# Side-chain edits in a minibinder against NADPH-dependent 7-cyano-7-deazaguanine reductase

The target was NADPH-dependent 7-cyano-7-deazaguanine reductase from *Magnetococcus marinus*.

Target sequence: MSSPEKVEPQRAILESFANPNPQRDYEIDMHCPEFTCLCPKTGQPDFADFRITYVADEKCIELKSLKIYMWSFRDRGAFHEAVTNQIMDDLIAVCDPRYMQVQGAFYVRGGITTTITVEHHKERSTEA

Starting binder sequence: GKRYSRAEIRRRLREIARLEEENARVRRELPEEFEALDREYVRNPGDEEFLEKVDEAYKELHKEYVANVIDRAFEILEDYYDLLDQLAAQ

In silico complex, binder last:
């Protein structure tokens, strides 16, 4: 495969499949240790371990597509806070989970480590 | 893509497995290298010339990581599934 065109990470990379047990709440915990992106101010690299924990409603996240999606940030300039929230928004759009937590644990830079935690709880459609 | 015999598919799958093991080794070692650079950075907070050298080392490690882990993993993943599809068709 030739290197893909350098475009912004897109939720269209992500795929889903039907939740095999939608009648039961169960937690899916995914560790994505290969994340890297660039500082938008300096171009210096940032590295992070991502943990994505969710309770699926009708759809689950397809893991090959998640790996490709997380790798797509490798040359993207992004603040830690912005990219972690973008990943949450893209995952919500793809699988509409009952609950999701996205945590980005960024490697130390200058003696400081940063962990960003974003949580999402789905509202039920019966509310008017 | 190009159609391969079963023997050629097996040989290529073995080569892909070897490359994945090498990429896995890089993934395990890279965090320690960045932690070592960070310790140097913290030790020399007012020395702008030294900090610039550390920053260039960070950039070089990132290039190695992208090239040897991520871009190689994209190539390996694409080749792997193509070869499995060919094998299943035989």
């Amino acid at each position: 495969m030739s290197s893909p065109e350098k475009v912004e990470p897109q939720r269209a990379i992500l795929e889903s499949f039907a939740n095999p047990n939608p009648q039961r709440d169960y937690e899916i915990d995914m560790h994505c240790p290969e994340f890297t992106c660039l500082c938008p101010k300096t171009g210096q690299p940032d590295f992070a371990d991502f943990r994505i924990t969710y309770v699926a409603d009708e759809k689950c996240i397809e893991l090959k597509s998640l790996k490709i999606y997380m790798w797509s940030f490798r040359d993207r300039g992004a603040f830690h806070e912005a990219v972690t929230n973008q990943i949450m928004d893209d995952l919500i759009a793809v699988c509409d989970p009952r609950y999701m937590q996205v945590q980005g644990a960024f490697y130390v830079r200058g003696g400081i480590t940063t962990t960003i935690t974003v949580e999402h709880h789905k509202e039920r459609s019966t509310e008017a | 893509g190009k159609r391969y015999s079963r023997a050629e598919i097996r040989r290529r799958l073995r080569e892909i497995a070897r490359l994945e093991e090498e990429n896995a080794r890089v993934r395990r070692e890279l965090p320690e290298e960045f932690e070592a650079l960070d310790r140097e950075y913290v030790r020399n907070p007012g020395d702008e010339e030294f900090l610039e050298k550390v920053d260039e080392a960070y950039k070089e490690l990132h290039k190695e990581y992208v090239a040897n882990v991520i871009d190689r993993a994209f190539e390996i993943l694409e080749d792997y599934y193509d070869l499995l599809d060919q094998l299943a068709a035989q």

Every verdict on binding, like every structure, came from computation rather than measurement.

## Design 1: P31Y, A73Y and L77W

The combination of P31Y in the binder's first helix with A73Y and L77W in its second was predicted to be neutral. The starting design had no reliable placement on the target, so there were no earlier contacts to compare. Y31 lay against target F47 and Y107, and W77 against target K64, K67 and W71, while Y73 found no lasting partner. These aromatic contacts brought no net gain, and the starting design remained the running best.

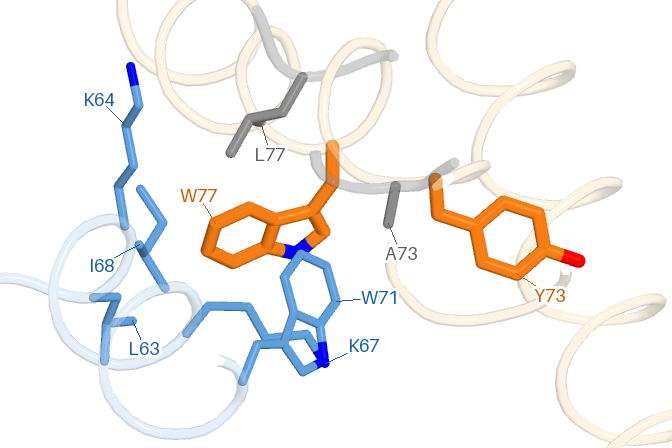
L77W and A73Y near target K64, K67, I68 and W71, with old side chains in gray, new ones in orange and target residues in blue. Throughout, dashed lines are the polar contacts of just the one model drawn; the text counts only contacts that most of the models share.

## Design 2: Y58I and E75Y

Two second-helix edits, Y58I and E75Y, were predicted to be beneficial, and this design became the running best. The binder now had a defined placement, with I58 against target P45 and Y75 against target M1. An aliphatic side chain plausibly suited the nonpolar proline ring, although neither edit was tested alone.

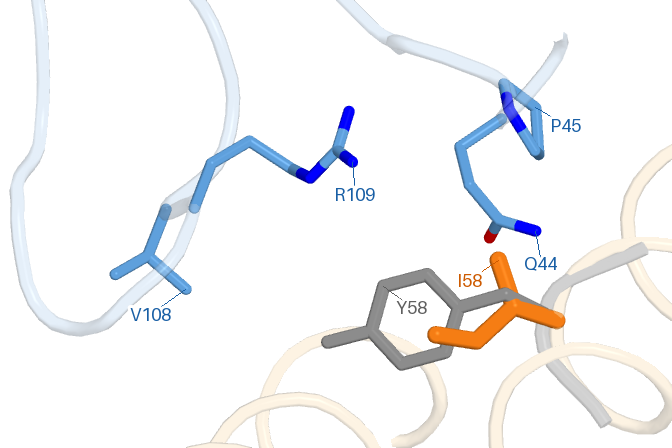
Y58I beside target Q44, P45, V108 and R109.

## Design 3: V66Q and A73V

Pairing V66Q with A73V in the second helix was predicted to be deleterious. In the running best, V66 rested on target R74 and A73 on target W71; after the edits, the binder could no longer be placed with confidence. A branched valine may have crowded the tryptophan, or the longer glutamine may have fitted poorly beside the arginine.

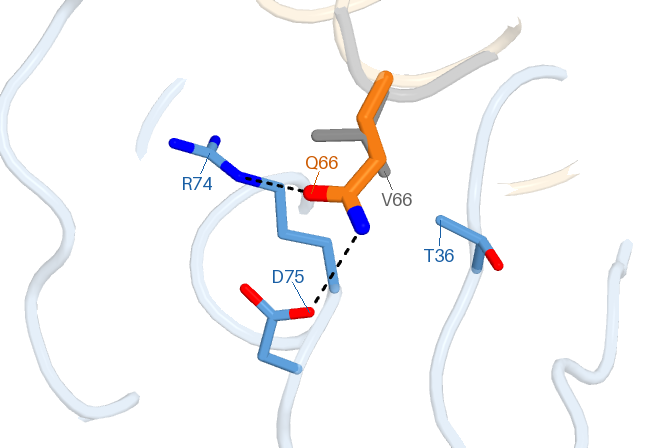
V66Q with target T36, R74 and D75.

## Design 4: K59I

The single second-helix edit K59I was predicted to be neutral and was not kept. K59 had only grazed target G43, Q44 and P45, whereas isoleucine settled against Q44. Elsewhere, binder D71 gained a salt bridge to target R74 and binder F74 lost contact with target P4, changes that may have offset each other.

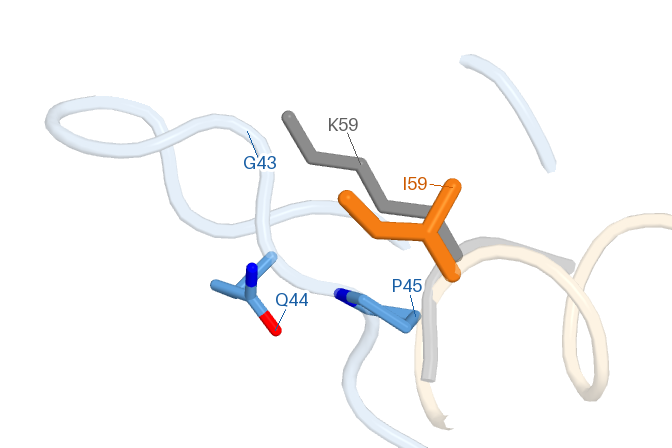
K59I next to target G43, Q44 and P45.

## Design 5: D38Q and E78W

A deleterious effect was predicted for D38Q in the first helix together with E78W in the second. D38 had lain against V108 and R109 in a target loop and hydrogen-bonded to its backbone at G110 and G111, while E78 had scarcely reached target K64. The edited binder had no dependable placement. Carboxylates are good partners for backbone NH groups, so losing the charge at position 38 was a plausible cause, though the bulky tryptophan could also have contributed.

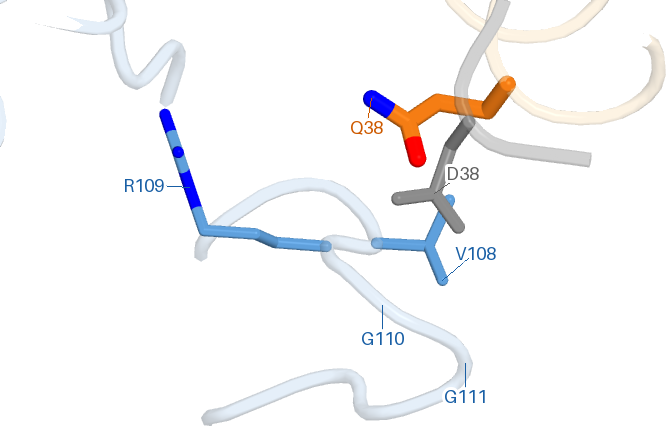
D38Q at target V108, R109, G110 and G111.

## Design 6: R27A, I58L and D79E

Together, R27A, I58L and D79E were predicted to be deleterious. R27, in the first helix, had formed a salt bridge with target E34. In the second helix, I58 had covered target P45, and D79 had no regular partner. With the edits, the binder's position became uncertain. Removing the charge pair was the most drastic chemical change, but its effect was not separated from those of the two conservative edits.

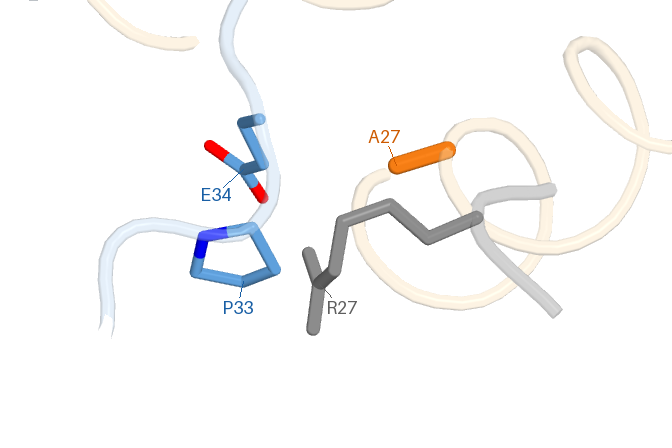
R27A opposite target P33 and E34.

## Design 7: D38E and D71L

The design carrying D38E and D71L was predicted to be deleterious. E38 stayed against target V108 and R109 and added a salt bridge to R109, keeping the backbone hydrogen bond to target G110 but not that to G111. In the second helix, D71 had touched target P4, whereas L71 leaned on target R74. Binder E35 and V42 also lost their contacts with target V108 and G110, although new polar contacts appeared elsewhere. Removing an acid near target R74 may have been costly, but these mixed changes did not single out either edit.

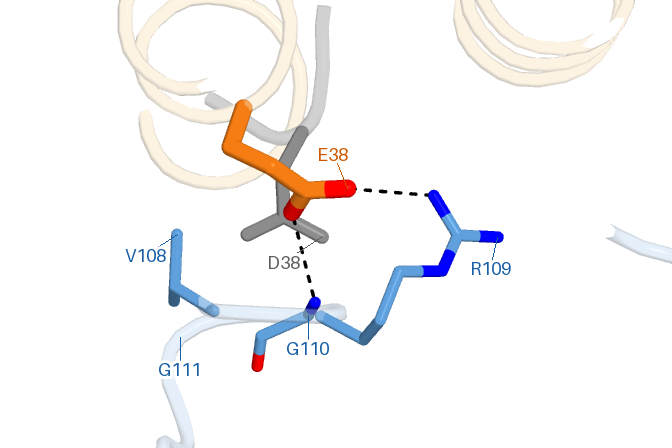
D38E alongside target V108 through G111.

## Design 8: D55S

On its own, D55S in the second helix was predicted to be probably deleterious, leaving design 2 as the running best. D55 had rested against target Q44, and serine hydrogen-bonded to it instead. Farther away, binder L30, F34 and E35 lost their respective contacts with target Y107, R109 and V108, and binder R27 approached the like-charged target K67. The local hydrogen bond may not have paid for a looser first helix.

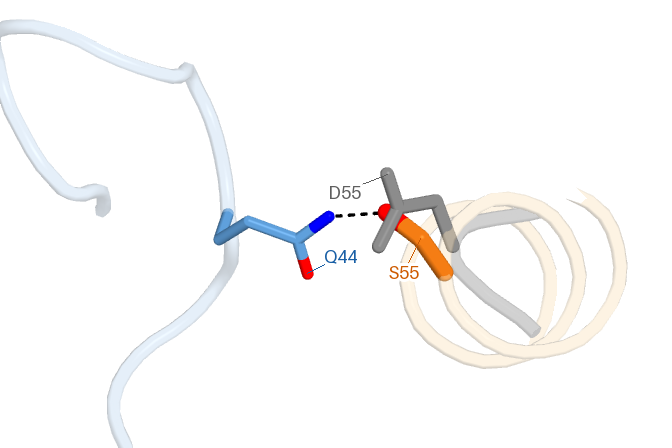
D55S beside target Q44.

## Design 9: P31I, D55S and V66S

The set of P31I, D55S and V66S was predicted to be strongly beneficial and became the running best. P31 had touched only target Y107, whereas I31 reached both F47 and Y107. V66 had simply leaned on target R74, whereas S66 hydrogen-bonded to it through both backbone and side chain. S55 made only glancing contact with target Q44.

The surroundings shifted as well. Binder L61 met target F47, and binder Y65 hydrogen-bonded to the backbone of target E34, while binder L30 left the two aromatic rings and R27 lost its salt bridge. Replacing proline, which lacks a backbone NH, may have steadied the first helix while adding nonpolar surface. The gain belonged to the set, however, and design 8 suggested that D55S alone was an unlikely source.

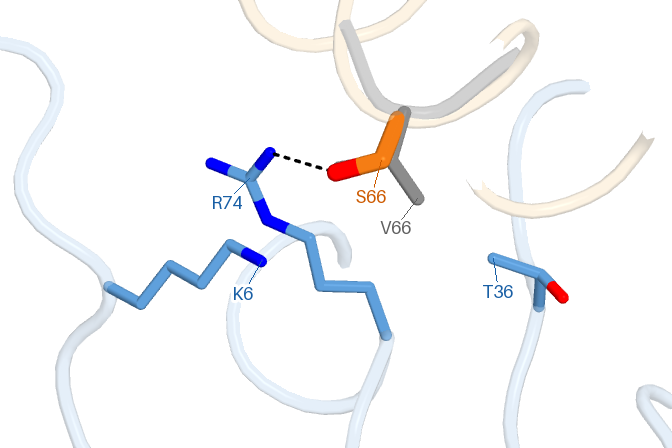
V66S among target K6, T36 and R74.

## Design 10: E35L, A73G and F74I

The prediction for E35L in the first helix with A73G and F74I in the second was neutral. L35 lay on target Y107 as glutamate had, and G73 gave up most of alanine's contact with target W71. F74 had spanned target P4, I68 and W71, but isoleucine retained only W71. Binder L77 picked up target I68, and binder E78 formed a salt bridge with target K64, possibly compensating. The running best was unchanged.

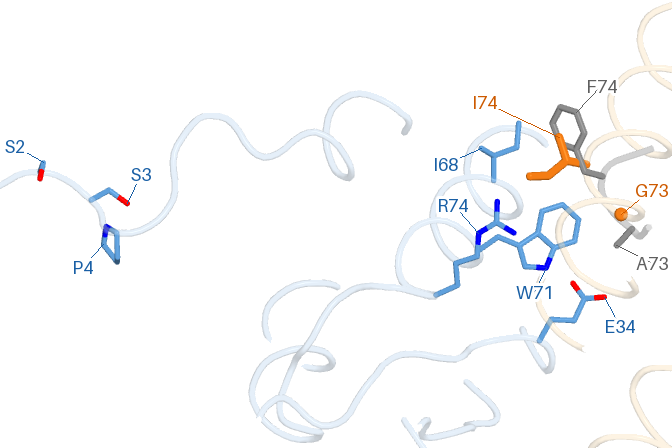
F74I and A73G near target P4, I68, W71 and R74.

## Design 11: F74V

F74V alone was predicted to be neutral and was not carried forward. Like isoleucine, valine kept target W71 and released P4 and I68, with binder L77 again taking up I68. Binder position 74 therefore seemed not to need an aromatic ring when a smaller nonpolar group still met the tryptophan.

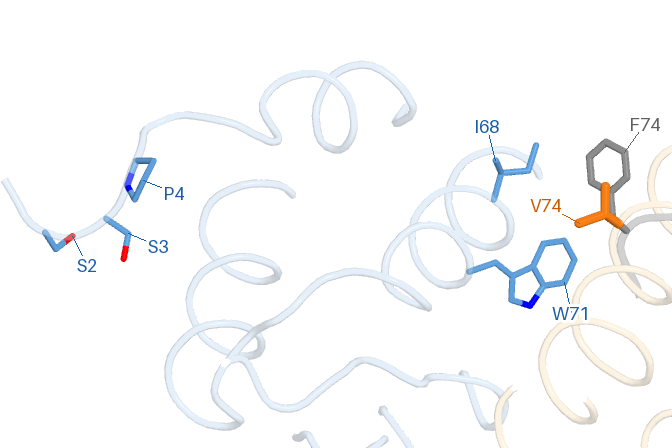
F74V with target S2, S3, P4, I68 and W71.

## Design 12: E35L, I58L and A73G

Combining E35L, I58L and A73G was predicted to be slightly beneficial, and all three entered the running best. L58 touched target Q44 as well as P45, where isoleucine had touched only the proline. L35 stayed on target Y107, and G73 barely reached target W71. Binder L77 gained target I68, while binder K59 and H62 lost target Q44 and F47, respectively. Leucine's different branching may have suited this target strand, but the small gain could not be assigned to one edit.

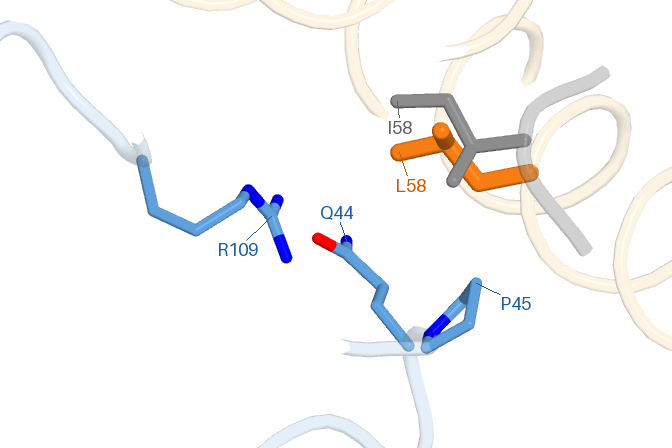
I58L beside target Q44, P45 and R109.

## Design 13: D38E

Made alone, D38E was predicted to be slightly beneficial and gave the new running best. In this background, D38 already had a salt bridge to target R109 and a hydrogen bond to the backbone of target G110. Glutamate preserved both and added contact with target V108, presumably through the reach of its extra methylene. This cast suspicion on D71L in design 7, although the two backgrounds differed.

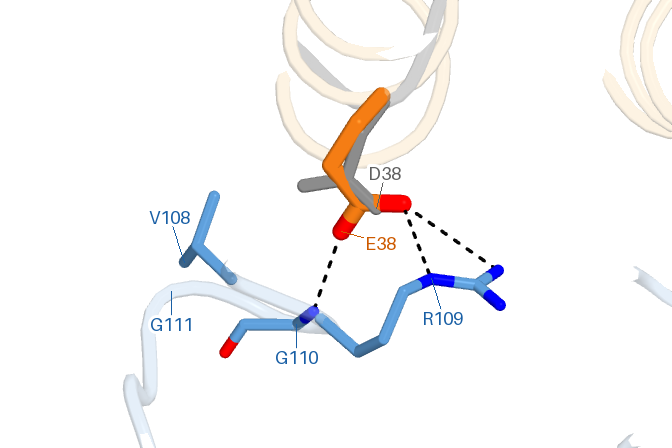
D38E facing target V108, R109, G110 and G111.

## Design 14: L58I

The reversal L58I was predicted to be neutral, so leucine stayed. Isoleucine held target P45 but lost Q44. Binder Y41 also left target Q44, while binder K59 regained it and binder H62 hydrogen-bonded to target T36. Either aliphatic isomer appeared adequate, which argued against crediting leucine alone for design 12.

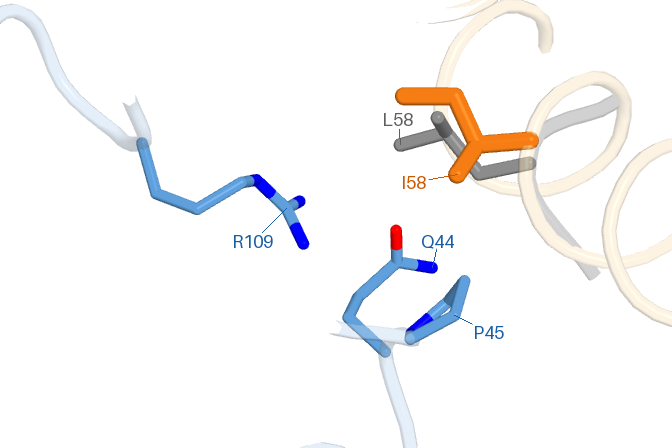
L58I near target Q44, P45 and R109.

## Design 15: R27S, L58F and S66V

R27S, L58F and S66V were jointly predicted to be deleterious. R27 had lain along target P33 and E34, whereas serine hardly reached E34. F58 kept target Q44 and P45 and extended to R109, and V66 replaced the hydrogen bonds to target R74 with simple packing. Binder Y41 and L61 lost target Q44 and F47, and binder Y65 lost its hydrogen bond to target E34. The larger ring may have displaced its neighbors, or shortening residue 27 may have removed useful support.

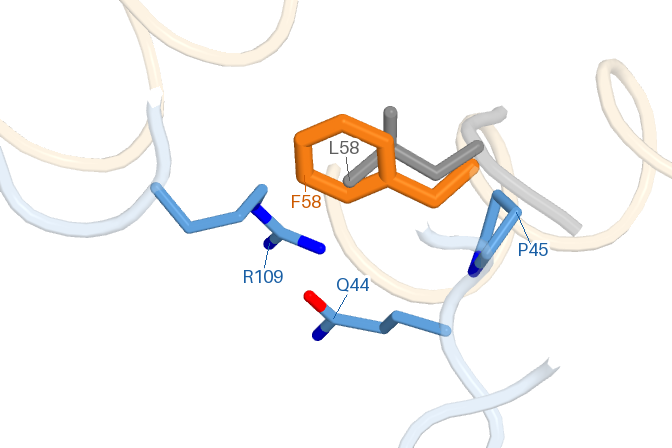
L58F with target Q44, P45 and R109.

## Design 16: Y41H, S55Y and L77E

A deleterious outcome was predicted for Y41H, S55Y and L77E. Y41, in the first helix, and S55 had both hydrogen-bonded to target Q44. H41 made no persistent contact, and Y55 merely rested on the glutamine. L77 had nestled among target K64, K67, I68 and W71, whereas glutamate kept only K67, with which it formed a salt bridge. An exposed charge pair probably could not replace the lost nonpolar packing and hydrogen bonds.

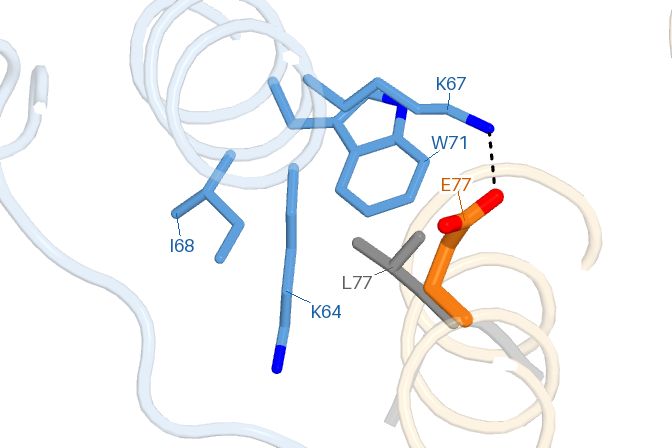
L77E among target K64, K67, I68 and W71.

## Design 17: S66V

By itself, S66V was predicted to be neutral, and serine was retained. Valine lay against target R74 without serine's hydrogen bonds, and binder R27, L35 and Y41 lost packing with target P33, Y107 and Q44, respectively. Those hydrogen bonds thus appeared dispensable. By inference, P31I became the likelier source of the gain in design 9, and R27S or L58F of the loss in design 15.

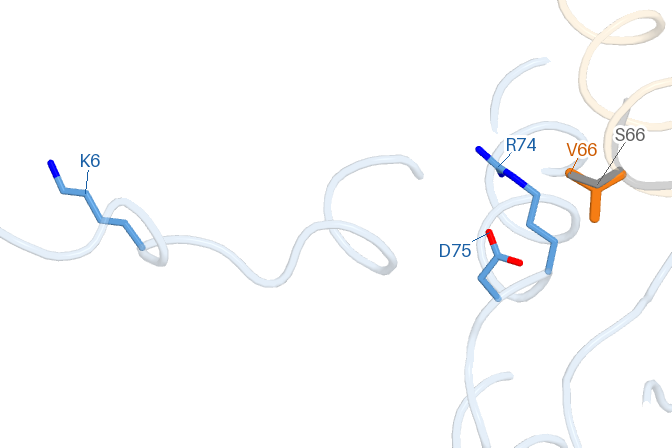
S66V next to target K6, R74 and D75.

## Design 18: K59Y and H62Y

The second-helix pair K59Y and H62Y was predicted to be deleterious and was not kept. K59 had touched target G43, but Y59 had no stable partner. Y62 preserved histidine's contacts with target L38, P45 and the R74 backbone, and added packing on R74 and a hydrogen bond to target D75. However, binder F34 lost contact with target R109, and binder E38 lost its salt bridge to the same arginine. Local gains may have come at the first helix's expense.

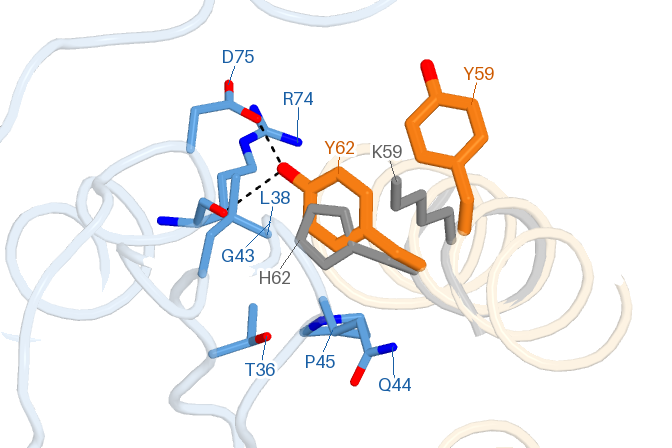
H62Y and K59Y near target L38, G43, P45, R74 and D75.

## The overall best design

Design 13 ranked best, with predicted binding far better than that of the start. It carried P31I, E35L, D38E, D55S, Y58L, V66S, A73G and E75Y.

Final binder sequence: GKRYSRAEIRRRLREIARLEEENARVRRELIEEFLALEREYVRNPGDEEFLEKVSEALKELHKEYSANVIDRGFYILEDYYDLLDQLAAQ

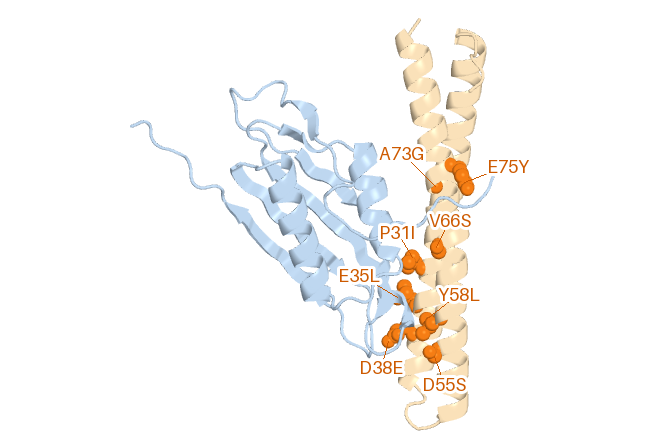
The whole final complex, with the target in pale blue, the binder in pale orange and side chains that differ from the start as orange spheres.

## What this target wants from a binder

On the binder's first helix, the predictions favored nonpolar side chains against target F47 and Y107, with I31 supported by F34. They also favored an acid at position 38 to engage target R109 and the G110 backbone, with glutamate slightly ahead of aspartate. Binder R27 and Y41 flanked this region, meeting target E34 and Q44.

On the second helix, they favored leucine or isoleucine at 58 over target P45, with L61, H62 and Y65 covering the neighboring target strands. Binder I70, F74 and L77 supplied nonpolar surface around target W71, while binder D71 and E78 paired with target R74 and K64. Binder position 66 accepted serine or valine, and position 74 tolerated smaller nonpolar side chains.

Designs fared worse in the predictions when they shortened R27, removed the acid at 38 or 71, replaced Y41, put a charge at 77, or introduced larger rings at 58, 59 and 62, as did the design pairing Q66 with V73. Each of these warnings came from combined edits and remains tentative for any single position. A new hydrogen bond or salt bridge was often not enough for a predicted gain when existing contacts were lost elsewhere.